Target, a bacterial acyl carrier protein: MSSELRDKIIQFIYDEYVDDGTEVDDNTPLISSGLVDSFSMVSLKMYLEQEFEIEIDDDEASTEEFETVSRIQSLVNRKLQERQ

Starting nanobody: QVKLQQSGGGLVQPGGSLRLSCAASESLSSDFYAGWYRQAPGNQRELVATILSNDRTDYADSVKGRFTISRDNAKNTVYLQMNNLEPGDTAVYYCNLIDRLGRRRYGKYWGQGTQVTVSS

In silico complex, binder last:
Amino acid sequence: MSSELRDKIIQFIYDEYVDDGTEVDDNTPLISSGLVDSFSMVSLKMYLEQEFEIEIDDDEASTEEFETVSRIQSLVNRKLQERQ
Amino acid sequence: QVKLQQSGGGLVQPGGSLRLSCAASESLSSDFYAGWYRQAPGNQRELVATILSNDRTDYADSVKGRFTISRDNAKNTVYLQMNNLEPGDTAVYYCNLIDRLGRRRYGKYWGQGTQVTVSS
Repeated sequence: MSSELRDKIIQFIYDEYVDDGTEVDDNTPLISSGLVDSFSMVSLKMYLEQEFEIEIDDDEASTEEFETVSRIQSLVNRKLQERQ
Repeated sequence: QVKLQQSGGGLVQPGGSLRLSCAASESLSSDFYAGWYRQAPGNQRELVATILSNDRTDYADSVKGRFTISRDNAKNTVYLQMNNLEPGDTAVYYCNLIDRLGRRRYGKYWGQGTQVTVSS
């Protein structure tokens, strides 16, 4: 389950934001590196909400929470538990 | 399917103003997101301004106080008002709209680009 969730997130990031051979793993800086800018985070937020059927508030979709795949995965797991 | 039509660019002297428009060919949801980017020759594309579905806005430091993003939901149009223009604002400006289409679908649309040139 968690590896499937991780793989989906990484694949979306590759499909949407990577076009220069940059490697993305669990700890790659996404926001501070400029790979995902603050407006592009909207697309990522919408993907997460749609793919995992969760709600992410604008306050939760912060640059800190979206900085790495690991942090995004933690956020998604929390939202899935709350959805229950 | 949805096309974005940009207009309002051109040549202007330093200190002048321009208003860019970005109109969608079809109705969008009432809560679409919008952003303006710019790219000067030899530079990477730069995010300039954003407006969120709740009308919150944010701006690059280089344009704060001079540029204002706005939108008219009835016209499916986003604007960028650019005041006190400087030569460093010379670039091609692109609008990007993100609209929710369904549970697992979103639409992401780019305008064709509008040249803004600031020179005496």

No binding was measured here; every structure and effect is a prediction. Residues are numbered sequentially along each chain, not by an antibody scheme.

The site was a mostly helical surface where target F39, V42 and M46 formed a hydrophobic patch among polar and acidic residues. Nanobody Y33 and I98 covered this patch, while Y37, L47, T50 and N96 surrounded F39. Nanobody Y37 also hydrogen-bonded to target D37, and R100 formed a salt bridge with target E49.

## Mutant 1: Y33→L

Y33→L in CDR1 was predicted to leave binding about unchanged. Tyrosine had spanned target F39, V42 and M46, whereas leucine reached only F39. A smaller hydrophobic side chain apparently sufficed in this background, and the parent sequence stayed as it was.

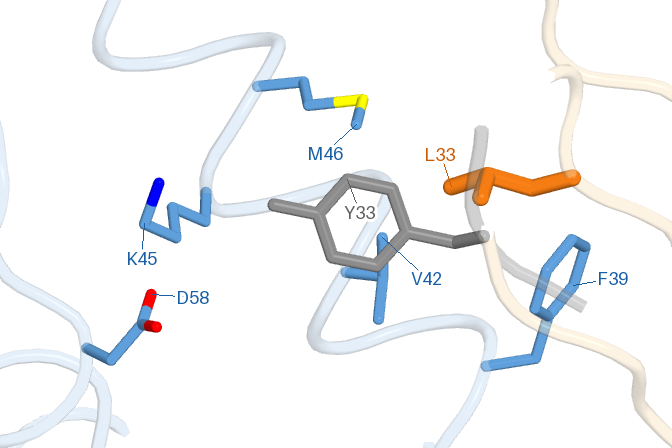
Y33→L near target F39, V42 and M46, with the old side chain gray, the new one orange and target residues blue. Each close-up shows one of several predicted models, with close polar atoms joined by dashes; the text follows the consensus of the predictions, so the two can differ.

## Mutant 2: Y106→Q, K108→S

The CDR3 pair Y106→Q and K108→S ranked worse and was dropped. Y106 had rested against target M46, and K108 had grazed target E16 and S43. The mutant could not be placed reliably, perhaps for want of the ring or the positive charge.

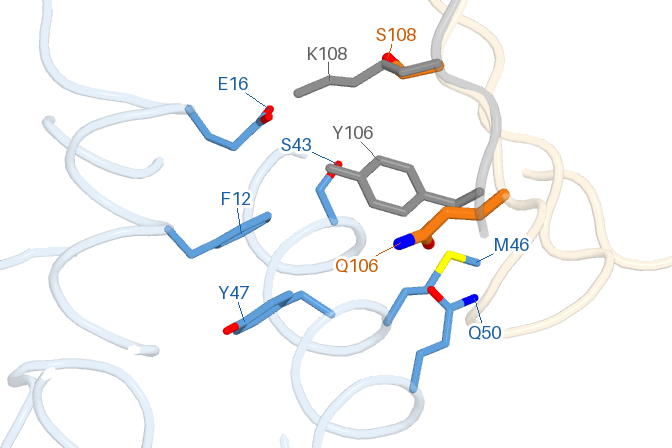
Y106→Q and K108→S laid onto the earlier pose, near target E16, S43 and M46.

## Mutant 3: D55→G, G102→P

Together, D55→G in CDR2 and G102→P in CDR3 were predicted to improve binding, giving a new parent sequence. Position 55 had no lasting target contact before or after, and proline gave up glycine's faint touch on target Q50. Contacts did not explain the gain. Stiffening CDR3 or removing a negative charge near an acidic target might have contributed.

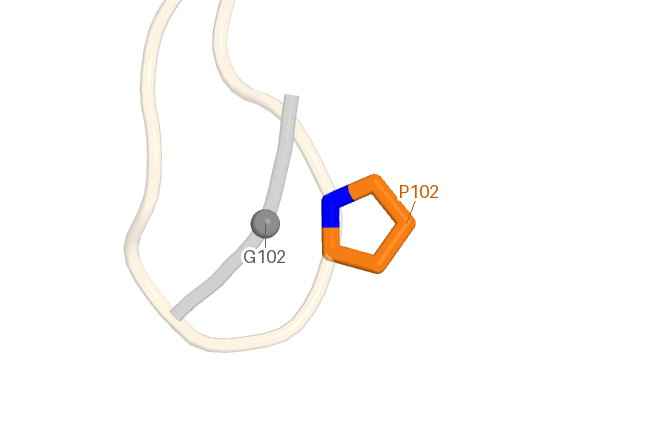
G102→P, with no target residue close enough to draw.

## Mutant 4: N96→S, I98→R, R105→P, Y106→W

Combining N96→S, I98→R, R105→P and Y106→W in CDR3 was expected to hurt greatly. In the parent sequence, N96 met target F39, I98 met F39 and V42, R105 brushed Q50, and Y106 met M46. The rejected mutant had no dependable pose. Arginine on the hydrophobic patch was one plausible cause among several.

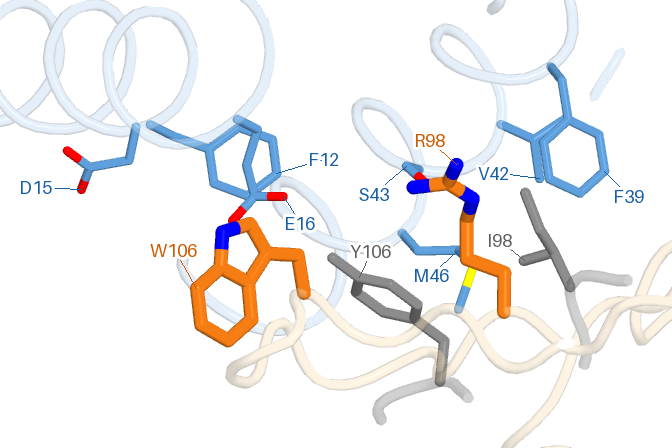
I98→R and Y106→W near target F39, V42 and M46.

## Mutant 5: Y33→R

Y33→R ranked far worse and was not kept. By now the tyrosine both covered the hydrophobic patch and hydrogen-bonded to target D58. With arginine, the binding position became uncertain. Since leucine had been tolerated, the likely problem was placing a charge against nonpolar side chains.

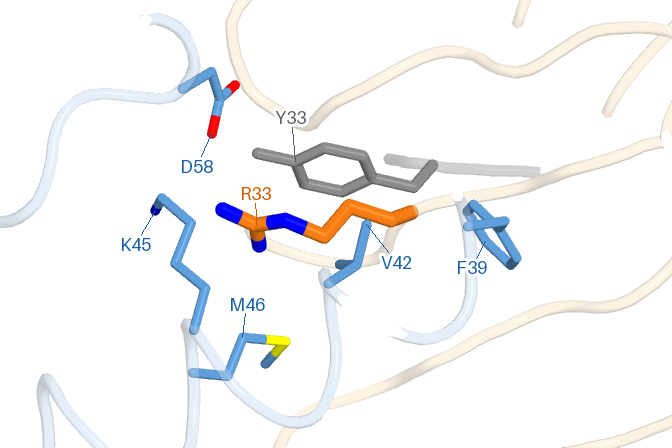
Y33→R near target F39, V42, M46 and D58.

## Mutant 6: G35→V, T50→L, N54→R, R104→V

A steep drop in binding was predicted for G35→V, T50→L, N54→R and R104→V, spread over all three CDRs. G35 and T50 had bordered target F39, N54 had grazed D58, and R104 had lain against Q50 and E53. No reliable complex emerged, possibly because larger side chains crowded F39. The set was discarded.

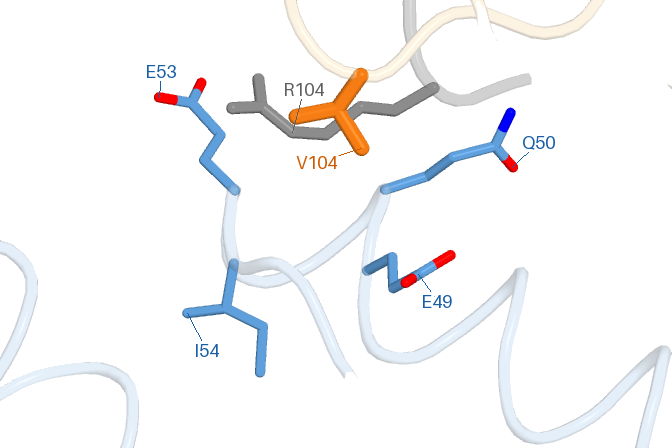
R104→V near target E49, Q50 and E53.

## Mutant 7: G35→Q, I98→L, Y106→L, K108→I

The mutant carrying G35→Q, I98→L, Y106→L and K108→I ranked much worse and was set aside. It altered nanobody residues facing target F39, V42, M46 and E16, and its pose was unresolved. Glutamine may not have fitted where glycine sat beside F39, but no mutation could be singled out.

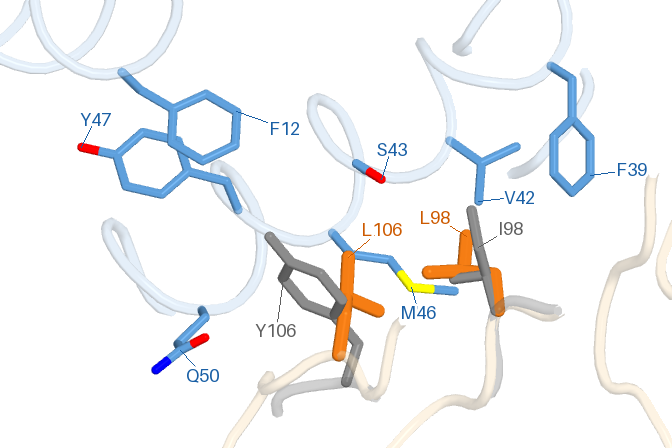
Y106→L and I98→L laid onto the earlier pose, near target F39, V42 and M46.

## Mutant 8: F32→W, L52→S, R104→P, R105→Y

F32→W, L52→S, R104→P and R105→Y were predicted to boost binding greatly, and all entered the parent sequence. Positions 32 and 52 made no persistent target contact in either form. P104 only skimmed target Q50 and E51, where arginine had leaned on Q50 and E53, while Y105 gained a backbone hydrogen bond to Q50.

Nanobody R100 and the L101 backbone also formed hydrogen bonds to target Q50, and R103 settled against it. This suggested a better-fitting CDR3 shape, though the credit belonged to the set.

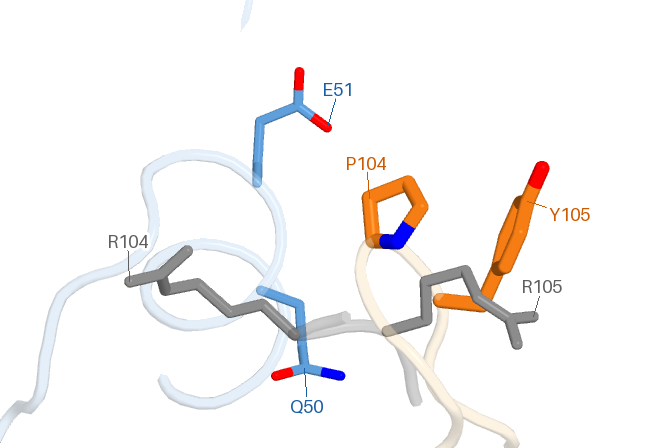
R104→P and R105→Y near target Q50 and E51, with the old binder laid onto the new pose.

## Mutant 9: I98→M, D99→T

I98→M with D99→T was predicted to impair binding severely, and neither was retained. Methionine kept isoleucine's contacts with target F39, V42 and S43 but traded M46 for S40. Position 99 still just reached M46. Nanobody R100, L101 and R103 lost their interactions with target Q50, suggesting that changes at the base of CDR3 had disturbed its tip.

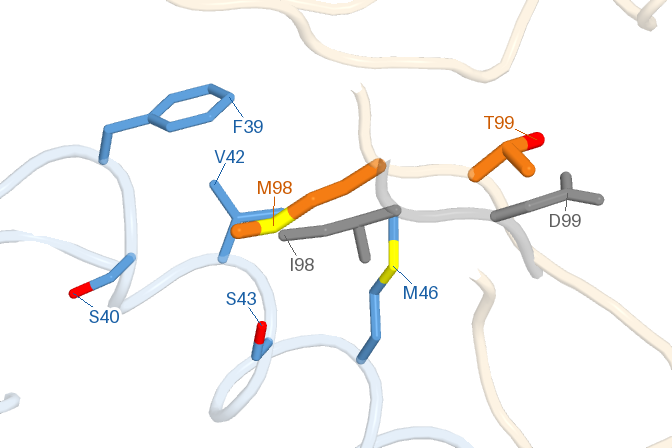
I98→M and D99→T near target F39, S40, V42, S43 and M46.

## Mutant 10: P104→F

P104→F alone ranked far worse, so proline stayed. Phenylalanine made fuller contact, lying against target E49 and Q50, yet nanobody R100, L101 and R103 again lost their hold on Q50. Proline's restricted backbone probably mattered more than the added surface.

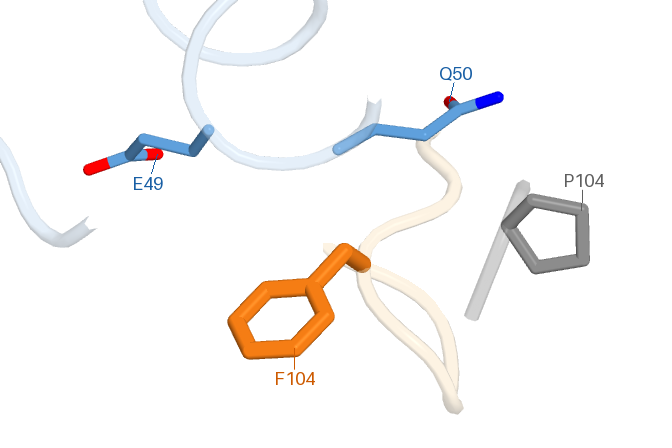
P104→F near target E49 and Q50, with the old binder laid onto the new pose.

## Mutant 11: G35→D

G35→D in CDR1 was expected to hurt badly and was rejected. Glycine had sat at the edge of target F39, and aspartate left the nanobody without a credible placement. Valine and glutamine had also appeared here in mutants that ranked far worse, consistent with little room for a side chain.

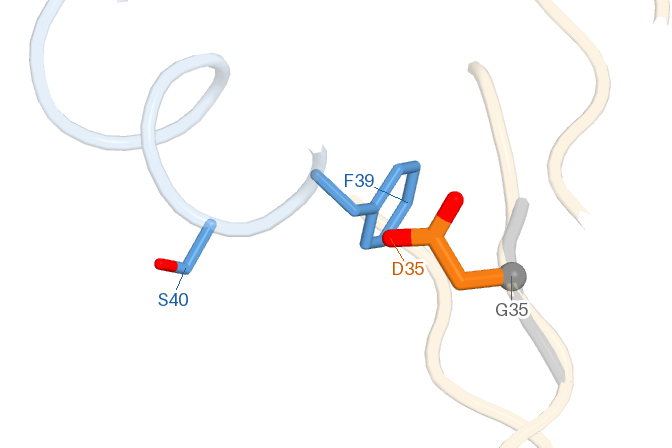
G35→D laid onto the earlier pose, near target F39 and S40.

## Mutant 12: N96→I, L101→S, R103→H, K108→Q

Making N96→I, L101→S, R103→H and K108→Q was predicted to diminish binding sharply. I96 still met target F39, and Y105 gained contact with Q50. However, nanobody positions 100, 101 and 103 lost their hydrogen bonds to Q50, and the salt bridges from R103 to target E53 and K108 to target E16 disappeared. These combined losses probably explained the result, and the parent sequence stood.

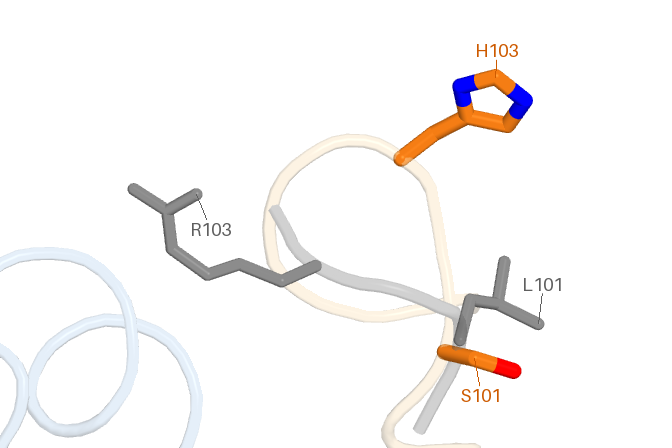
R103→H and L101→S, with the old binder laid onto the new pose and no target residue close enough to draw.

## Mutant 13: Y106→Q

On its own, Y106→Q ranked much worse and was dropped. The tyrosine had nestled among target F12, S43, M46 and Y47 and hydrogen-bonded to E16. Glutamine yielded no trustworthy pose, presumably because it could not replace the ring's broad contact.

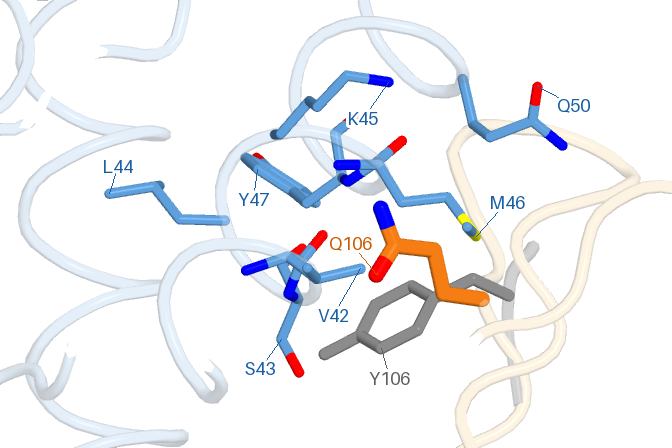
Y106→Q laid onto the earlier pose, near target S43, M46 and Y47.

## Mutant 14: Y33→R, Y105→F

Pairing Y33→R with Y105→F was predicted to impair binding heavily, and the pair was discarded. Y33 had covered the patch and bonded to target D58, while Y105 had made a backbone hydrogen bond to Q50. The mutant's placement was uncertain. Y33→R had already done comparable harm alone, so little could be learned about F105.

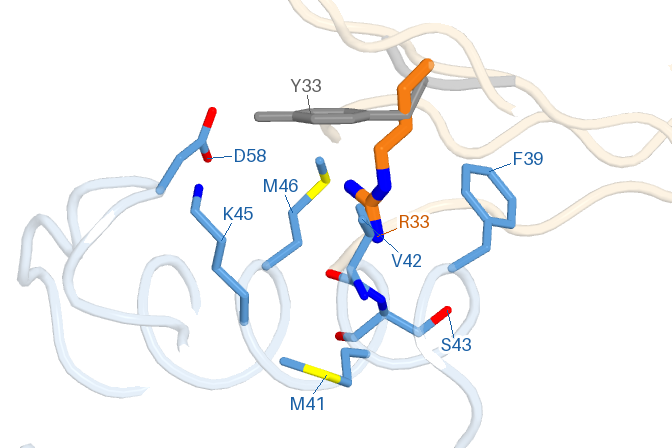
Y33→R laid onto the earlier pose, near target F39, V42, M46 and D58.

## Mutant 15: R103→F

R103→F ranked better and joined the parent sequence. Arginine's salt bridge to target E53 and hydrogen bond to the Q50 backbone vanished, and phenylalanine made no stable contact. R100 and L101 also lost their bonds to Q50. Nanobody Y105, however, now lay against target Y47 and Q50 and hydrogen-bonded to E51. The benefit seemed indirect, arising from a better seat for that tyrosine.

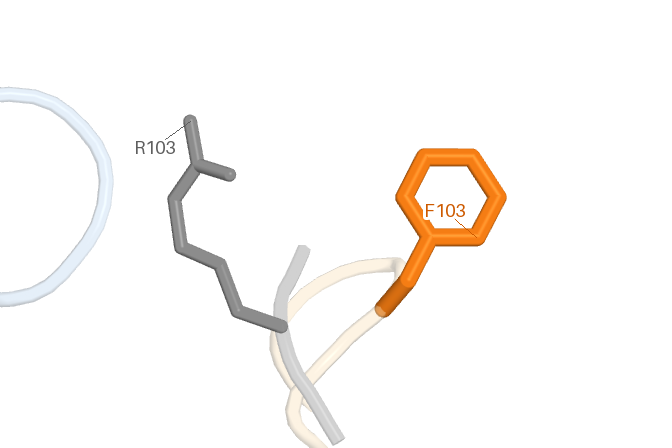
R103→F, with the old binder laid onto the new pose and no target residue close enough to draw.

## Mutant 16: Y33→I, S52→L

Y33→I and S52→L were together expected to hurt substantially and were not adopted. Isoleucine kept target F39 and V42 but lost M46 and the D58 hydrogen bond, while leucine lost serine's slight contact with D58. The pose shifted. Despite new contacts elsewhere, R100 lost its salt bridge to target E49, and Y105 came away from Y47 and Q50. Either mutation could have been responsible.

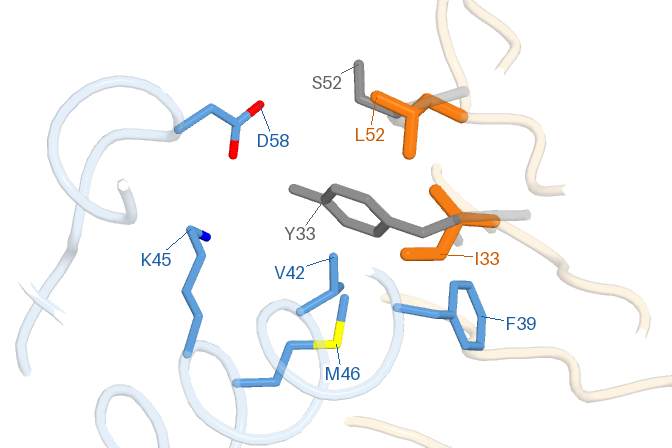
Y33→I and S52→L near target F39, V42, M46 and D58.

## Mutant 17: K108→Y

A large loss of binding was predicted for K108→Y, so lysine remained. Its salt bridge to target E16 disappeared, and tyrosine found no regular partner. Although L101 regained its backbone bond to target Q50, Y105 lost Y47 and Y106 lost M46. The charge pair may have held this end of CDR3 in place.

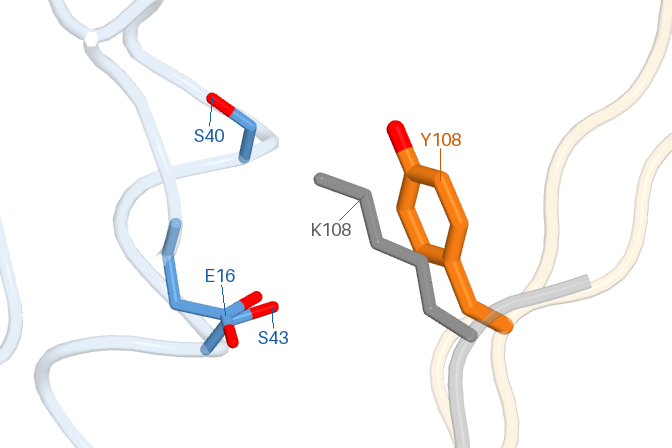
K108→Y near target E16, S40 and S43.

## Mutant 18: D31→M, I98→W, R100→N, Y105→V

The combination of D31→M, I98→W, R100→N and Y105→V ranked far worse and was rejected. D31 had only brushed target M46, but I98 had covered the patch, R100 had paired with E49, and Y105 had engaged Y47, Q50 and E51. No dependable pose was found, and the causes could not be separated.

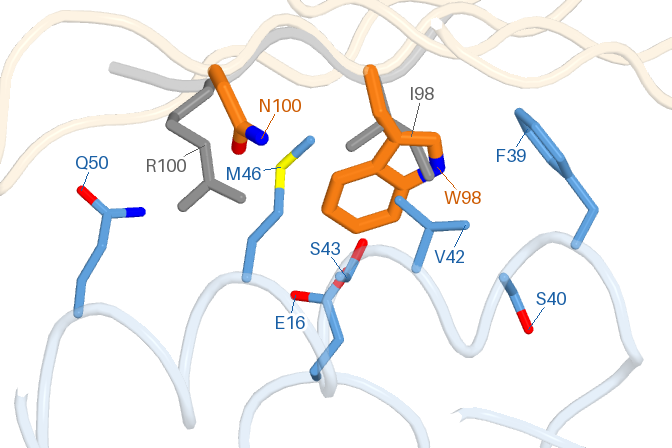
I98→W and R100→N laid onto the earlier pose, near target F39, V42 and M46.

## What the target wanted

Mutant 15 was the best design, ranking far better than the start with a confidently predicted interface. It carried F32→W, L52→S, D55→G, G102→P, R103→F, R104→P and R105→Y.

Final sequence: QVKLQQSGGGLVQPGGSLRLSCAASESLSSDWYAGWYRQAPGNQRELVATISSNGRTDYADSVKGRFTISRDNAKNTVYLQMNNLEPGDTAVYYCNLIDRLPFPYYGKYWGQGTQVTVSS

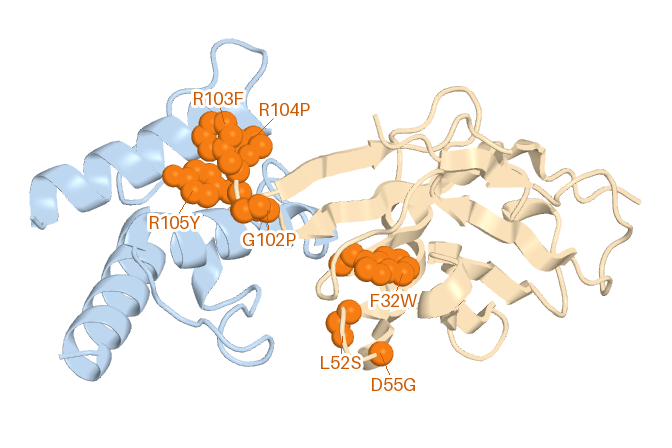
The final complex, with the target pale blue, the nanobody pale orange and side chains that differ from the start as orange spheres.

The predictions favored uncharged, largely hydrophobic cover for target F39, V42 and M46. Nanobody Y33 and I98 supplied it, with Y37, L47, T50 and N96 around F39 and glycine leaving room at 35. Two CDR3 tyrosines extended the interface by combining ring contact with hydrogen bonding: Y106 at target F12, M46 and E16, and Y105 at target Y47, Q50 and E51. Proline at 104 appeared to support that loop's shape.

Positive side chains suited the acidic rim, where nanobody K108 paired with target E16, R100 with E49 and R56 with D59. Only the first pair was tested in isolation, and R103's salt bridge to E53 was dispensable. The predictions argued against arginine at 33, aspartate and probably other side chains at 35, phenylalanine at 104, and giving up the ring at 106 or the charge at 108.